User: The target is an HPr domain-containing protein from Enterocloster, possibly just one domain of it, and the binder is an antibody Fv.

Target: MIKSAFSASDNQTLYRNQMKLLIQTGCKYSCRVTVDLAGRRFNAKSMMHIGDIKAGDRFELLFDGEDEIRALEEYSRVLETD

Starting design: VH: QVQLQESGPGLVKPSETLSLTCTVSGFSISGSFWHWVRQAPGKGLEWLGFIYLGEFTFYNTPFTSRLTISVDTSKNQFSLKLSSVTAADTAVYYCARKDPEGLDHWGQGTLVTVSS VL: EIVLTQSPDFQSVTPKEKVTITCRASQSVDSDLHWYQQKPDQSPKLLIKHASQSLSGIPSRFSGSGSGTDFTLTINSLEAEDAATYYCQQDKNNLLTFGQGTKLEIK

Predicted starting complex, target first:
């Protein structure tokens, strides 16, 4: 299991694009991807709870599985702000 | 002030397509979860599906072959199409928003009757 | 599918009494459970979110508790206007479900 910290953009257009990429990237990997949002944990592959991340929020992603390193690398690339 | 308003025909013939539109004011349709929920007369609430970020849909299992939810961003509207209706589809149809937990804004509901 | 079972289906109650409505989930929903009030001929209204969180504009007599599979809505001093049908709803995953509803009637 590996983890990394991320930020949702304060800019509404960039934030919405980040949320789309978060959903799309989760579909590519078989490892478990968990969001930790201020101590609350949920499945990153569930669209229902992705919406709990608001513009400007800080959160962590936790990866657990065979492809966890590849998943972390892609999430880091697609969620990079500015 | 956020408001949701359902619109569409109140009467639909069996085997045809039920089509409803929810007009949203005071809030951008691109930024939340937008749901359809229905209630048959004298019955409980039945969730139909949602659309998120104007793109990602998820439908309740019994409706996956008949239900389409879509958006028109230029009009700030989202729509429901339910094909091949029967009398069992007679209900009050609600549109609703989720933000961030629970369905916090609801339309007034519109009755759709499926009858010959 | 996560099935939500409410109890009781119907209850006739006296004003000023404490009322308790339960919701049991067929599998854990953590705290992703919400309560709604629906008065006759009206849209549902969100009462309690995230099992126990109060909302602006909702009377303080309404409270929620529980986590996992067992949840309770409490009305501490029933008012006549609280006659309505109450629903629990879960959104643990993408597939939302409602309980069957609990109708409260004033004696």

Where do they meet?

Model: The site spans helices and a neighbouring loop. Numbering each chain sequentially, target Met47 and Met48 sit among hydrophobic antibody side chains, while heavy CDR-H2 covers target Met19, Lys20 and Ile23. All structures and outcomes here are computed by structure prediction, not measured.

User: Would you expect heavy F56S to destabilise the complex?

Model: Yes, the prediction is a far less stable complex. Heavy Phe56 lies against target Lys20, Ile23, Gln24 and Met47, linking helix and loop. Serine is probably too small to cover that surface, and the variant cannot be placed reliably.

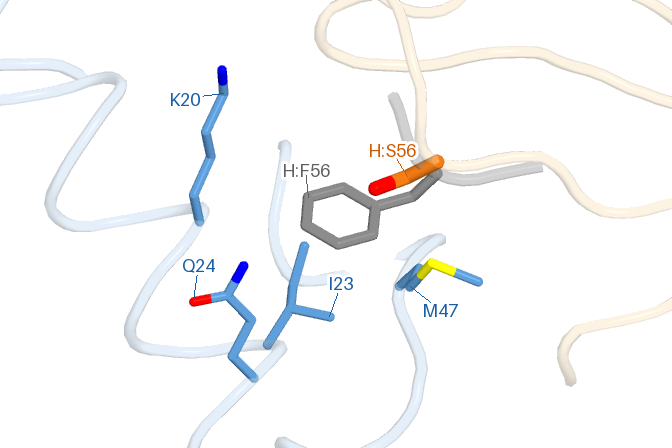
Heavy F56S is overlaid on the starting pose, with the old side chain gray, the new one orange and target Lys20, Ile23, Gln24 and Met47 blue. Here and below, any dashes link polar atoms that lie close in one sampled model; a bond that most other predictions lack is treated as absent in the text.

User: Would heavy F33L strengthen the grip?

Model: Yes, predicted binding strengthens, making this the baseline, the best design so far. Heavy Phe33 touches target Met47, Met48 and Gly51, whereas leucine keeps only Met48. Elsewhere, heavy His35 reaches target Met48, heavy Glu101 forms a salt bridge with target Arg40, and heavy Ser30 gains a backbone hydrogen bond to target Arg16. Light Asp32 loses its bond to target His49. The smaller side chain may let neighbouring loops settle closer.

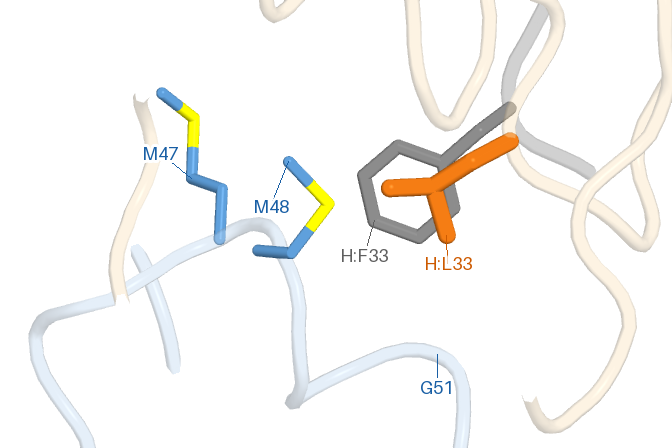
Heavy F33L is shown with target Met47, Met48 and Gly51.

User: Tell me if heavy L53V compromises binding.

Model: Yes, predicted binding suffers badly. Heavy Leu53 rests on target Met19 and Lys20, and with valine no dependable arrangement emerges. The shorter side chain may fall short of them.

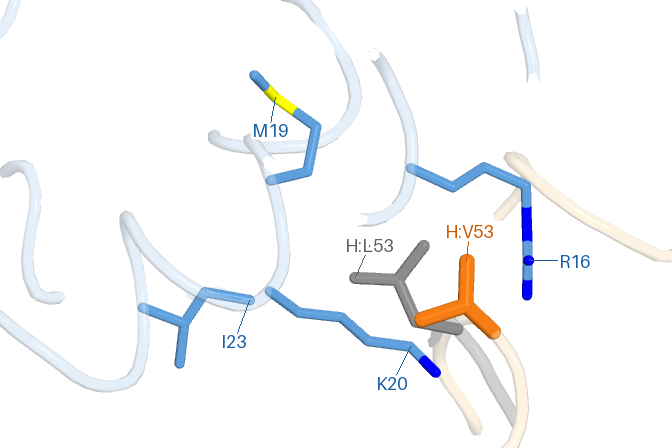
Heavy L53V is overlaid on the baseline pose beside target Arg16, Met19, Lys20 and Ile23.

User: Is heavy G31K likely to make the binder stickier?

Model: No, it is predicted to be far less sticky. Heavy Gly31 has no steady target contact, so lost contacts don't explain the variant's uncertain placement. Lysine's length or positive charge may be unwelcome near target Arg16.

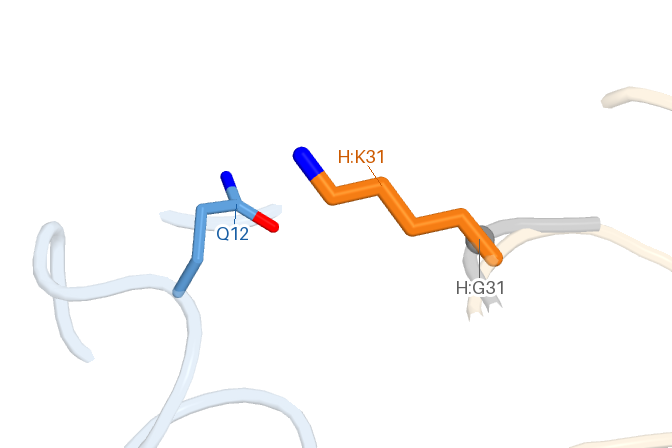
Heavy G31K is overlaid on the baseline pose near target Gln12.

User: Does heavy F50M leave binding unchanged?

Model: No, computed binding goes down. Like heavy Phe50, methionine touches target Met47 and Met48, but backbone hydrogen bonds disappear between heavy Ser30 and target Arg16, and between light Lys92 and target His49. A rigid ring may brace the interface better.

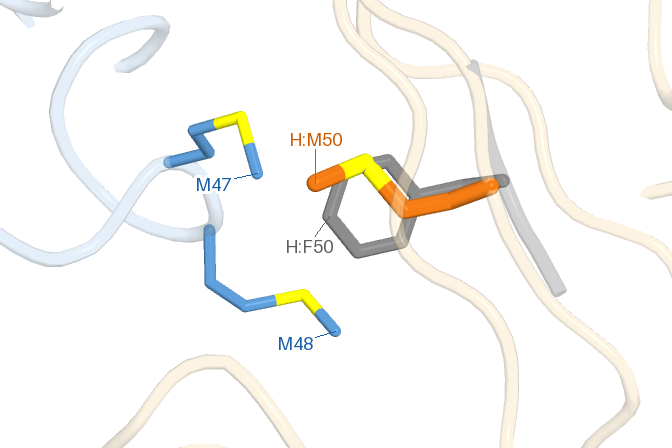
Heavy F50M is shown with target Met47 and Met48.

User: Is heavy D99T better, worse or the same as the baseline?

Model: Far worse in predicted binding. Heavy Asp99 in CDR-H3 forms a salt bridge with target Lys54. Neutral threonine cannot pair charges, which may be why the variant finds no clear position.

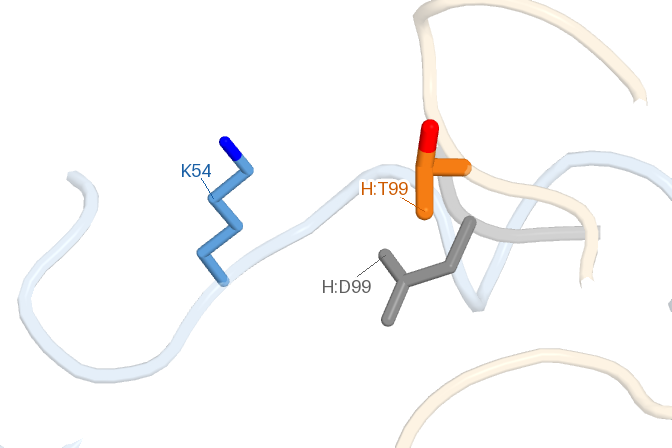
Heavy D99T is shown with target Lys54.

User: Would you expect heavy Y52N to destabilise the complex?

Model: Yes, the modelled complex is greatly destabilised. Heavy Tyr52 presses against target Ile23 and Gly51. With asparagine the docking is uncertain, probably because a small polar group cannot replace the broad ring.

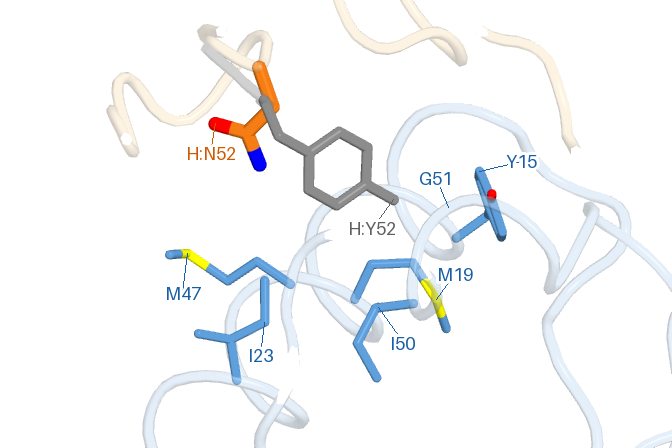
Heavy Y52N is overlaid on the baseline pose near target Ile23, Ile50 and Gly51.

User: Would heavy F50Y strengthen the grip?

Model: No, the predicted grip is much weaker, with no trustworthy placement. Heavy Phe50 meets target Met47 and Met48, where an added hydroxyl may be crowded or buried without a partner.

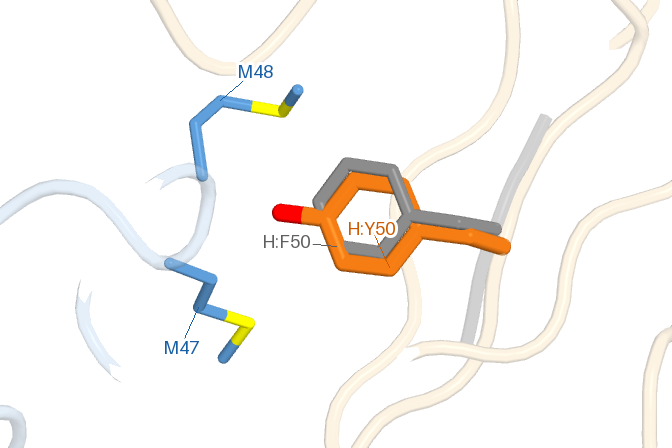
Heavy F50Y is shown with target Met47 and Met48.

User: Tell me if light N94K compromises binding.

Model: Yes, severely, according to the prediction. Light Asn94 in CDR-L3 touches target Ser46 and hydrogen-bonds both to it and to the backbone of target Met47 and Met48. Lysine probably cannot reproduce those close bonds, and the binding geometry is left unresolved.

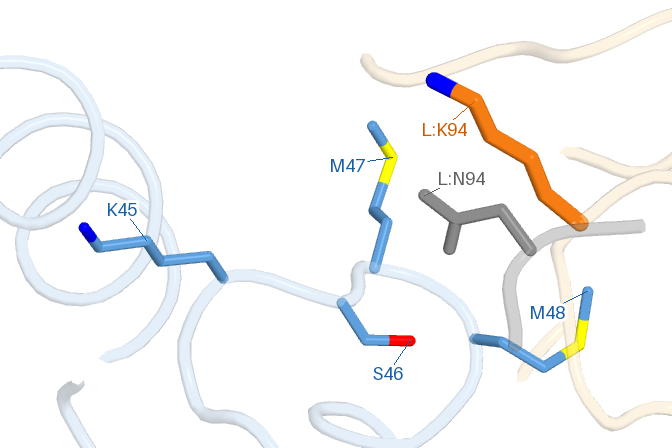
Light N94K is shown with target Lys45, Ser46, Met47 and Met48.

User: Is heavy L53G likely to make the binder stickier?

Model: No, it is expected to be much less sticky. Glycine removes the side chain covering target Met19 and Lys20, and no convincing complex results. Together with valine, this suggests leucine's reach matters.

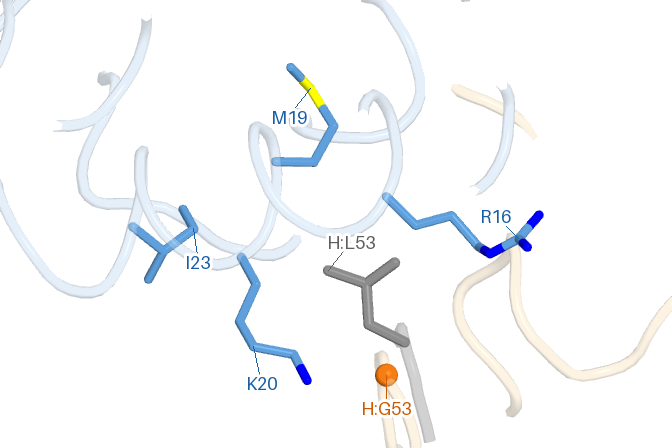
Heavy L53G is shown with target Arg16, Met19, Lys20 and Ile23.

User: Does heavy F56Q leave binding unchanged?

Model: No, predicted binding falls steeply, and the placement is doubtful. Glutamine is longer than serine, yet neither replaces the ring against target Lys20, Ile23, Gln24 and Met47. That patch seems to need a broad nonpolar face.

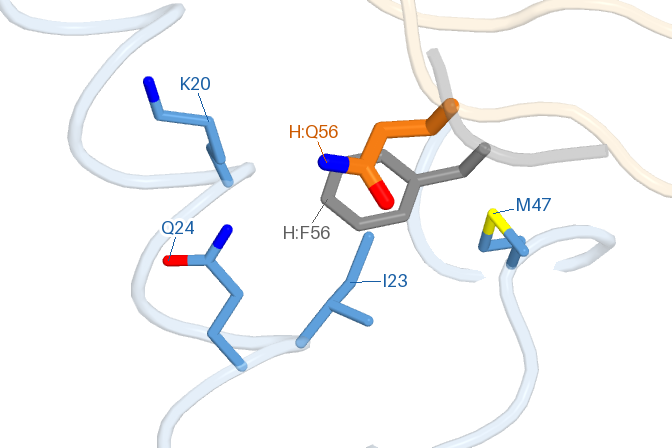
Heavy F56Q is shown with target Lys20, Ile23, Gln24 and Met47.

User: Is light N94L better, worse or the same as the baseline?

Model: Far worse in modelled binding, without a reliable docking. Leucine is near asparagine's size but cannot make its side-chain hydrogen bonds to the target loop, suggesting that polarity matters here.

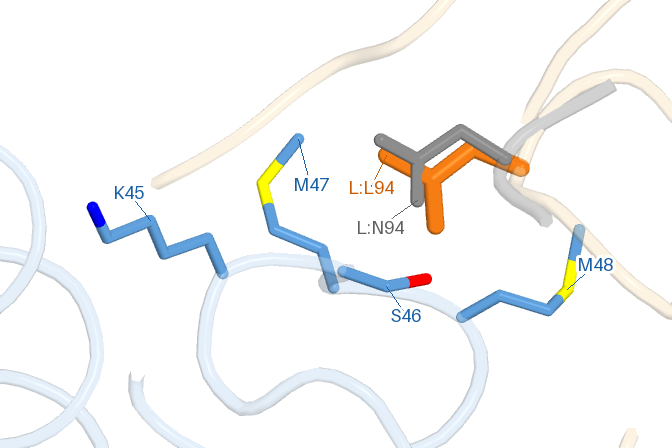
Light N94L is overlaid on the baseline pose beside target Ser46, Met47 and Met48.

User: Would you expect light N94I to destabilise the complex?

Model: Yes, a large destabilisation is predicted, again with uncertain geometry. Isoleucine also lacks the amide that bonds to target Ser46 and the adjoining backbone, and the nearby methionines apparently offer it no hydrophobic compensation.

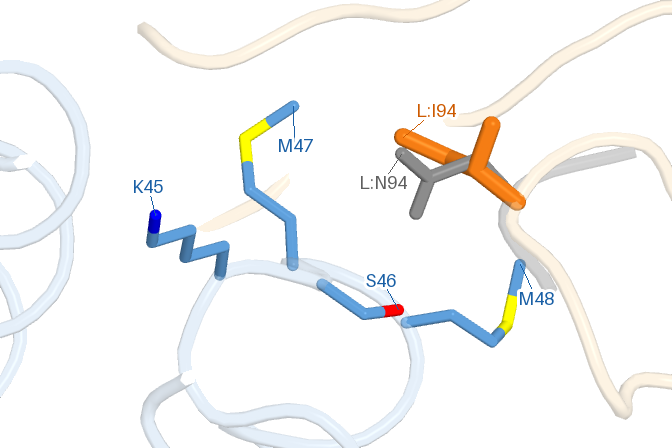
Light N94I is shown with target Ser46, Met47 and Met48.

User: Would light D91W strengthen the grip?

Model: No, the computed grip weakens. Light Asp91 touches target Met48 and makes a backbone hydrogen bond to target His49. Tryptophan lies against both but loses that bond. Bonds from heavy Lys98 to target Met48 and from light Lys92 to target His49 also go. Light Asp32 regains its bond to that histidine, and heavy Glu101 no longer crowds the like-charged target Asp52, but the losses seem to matter more.

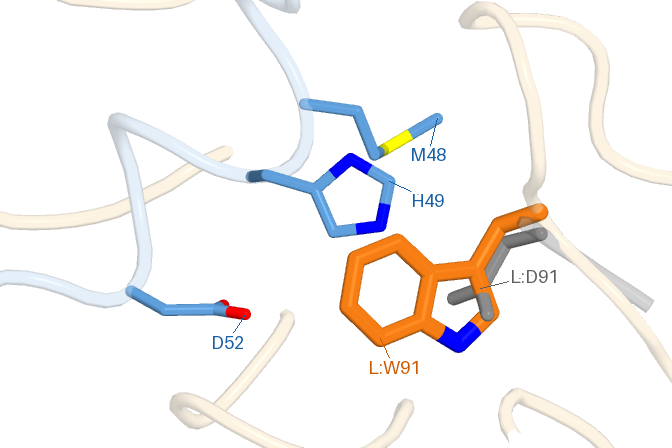
Light D91W is shown with target Met48, His49 and Asp52.

User: Tell me if light N93E compromises binding.

Model: It doesn't; predicted binding strengthens, and the change joins heavy F33L in the baseline. Light Asn93 only grazes target Ser46 and Met48, while the longer glutamate hydrogen-bonds to target Asn43. That apparently outweighs losing the backbone bonds from heavy Ser30 to target Arg16 and from light Lys92 to target His49.

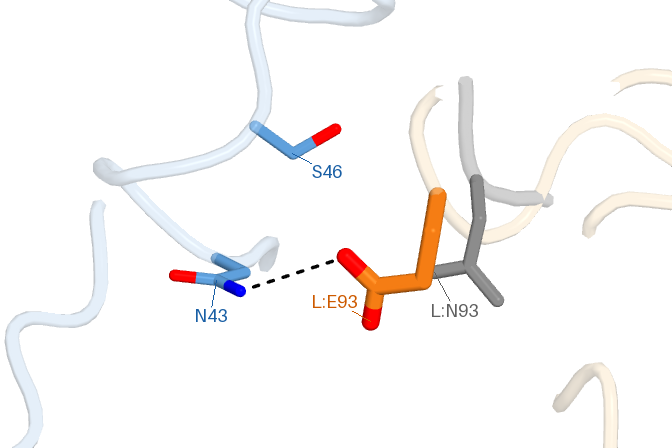
Light N93E is shown with target Asn43 and Ser46.

User: Is heavy E55R likely to make the binder stickier?

Model: No, it is modelled as far less sticky. Heavy Glu55 forms a salt bridge with target Lys20. Arginine still touches that lysine but brings two positive charges together, a repulsion that probably outweighs the restored bond between light Lys92 and target His49.

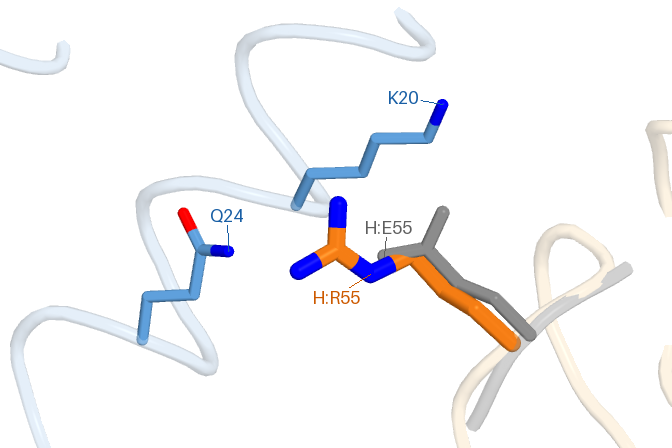
Heavy E55R is shown with target Lys20 and Gln24.

User: Does heavy G31D leave binding unchanged?

Model: No, predicted binding goes up, and this variant becomes the baseline. Where glycine has no lasting contact, aspartate forms a salt bridge with target Arg16, and heavy Ser30 now leans on that arginine too. The contrast with lysine suggests this position favors negative charge.

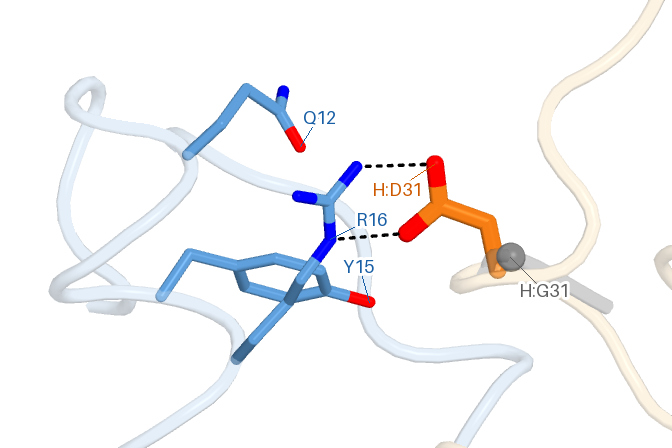
Heavy G31D is shown with target Gln12, Tyr15 and Arg16.

User: Is heavy Y52V better, worse or the same as the baseline?

Model: Far worse in predicted binding, with no settled position. In this baseline, heavy Tyr52 covers target Ile23, Ile50 and Gly51. Since neither nonpolar valine nor polar asparagine replaces it, the ring's size and shape probably matter.

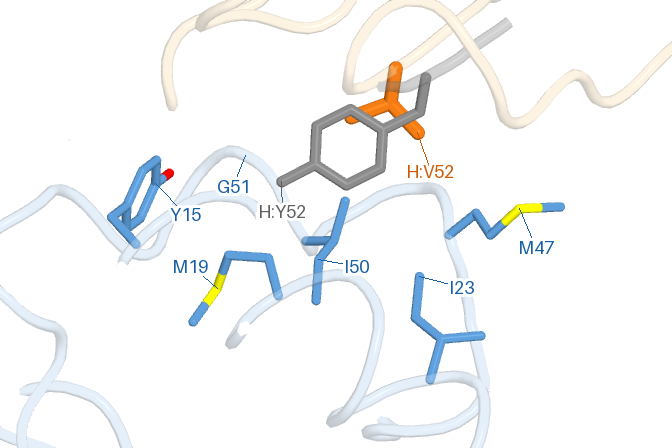
Heavy Y52V is shown with target Ile23, Ile50 and Gly51.

User: Which design comes out best overall?

Model: The one combining heavy G31D, heavy F33L and light N93E. It is predicted to bind far better than the start, and its interface is modelled with confidence.

Sequence: VH: QVQLQESGPGLVKPSETLSLTCTVSGFSISDSLWHWVRQAPGKGLEWLGFIYLGEFTFYNTPFTSRLTISVDTSKNQFSLKLSSVTAADTAVYYCARKDPEGLDHWGQGTLVTVSS VL: EIVLTQSPDFQSVTPKEKVTITCRASQSVDSDLHWYQQKPDQSPKLLIKHASQSLSGIPSRFSGSGSGTDFTLTINSLEAEDAATYYCQQDKENLLTFGQGTKLEIK

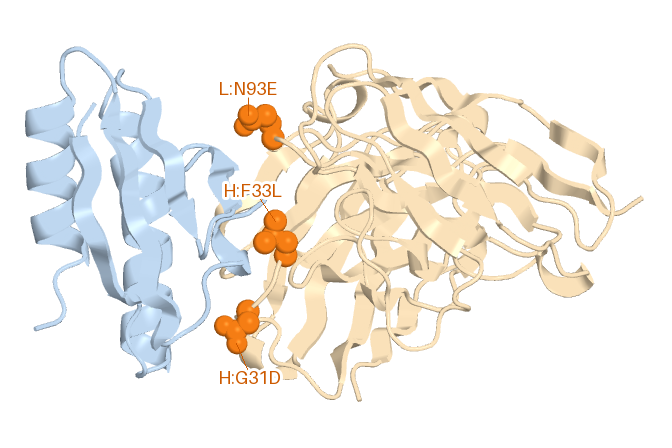
The whole final complex shows the target in pale blue and the binder in pale orange, with side chains that differ from the start as orange spheres.

User: What does this target want from a binder?

Model: The predictions favor a hydrophobic core over target Met19, Ile23, Met47 and Met48, with rings at heavy Phe50, Tyr52 and Phe56 and leucine's reach at heavy position 53. Bigger is not always better, since leucine outdoes phenylalanine at heavy position 33.

Around that core, they favor light Asn94 bonding to the target loop's backbone and light Glu93 reaching target Asn43. They also favor acids opposite the target's basic residues: heavy Asp31, Glu55 and Asp99 pair with target Arg16, Lys20 and Lys54, respectively.

They argue against shrinking the CDR-H2 hydrophobic residues, adding a hydroxyl at heavy position 50, replacing light Asn94 with lysine or a nonpolar residue, and putting tryptophan at light position 91. They likewise disfavor losing the acid at heavy position 99 or placing a positive charge at heavy position 31 or 55.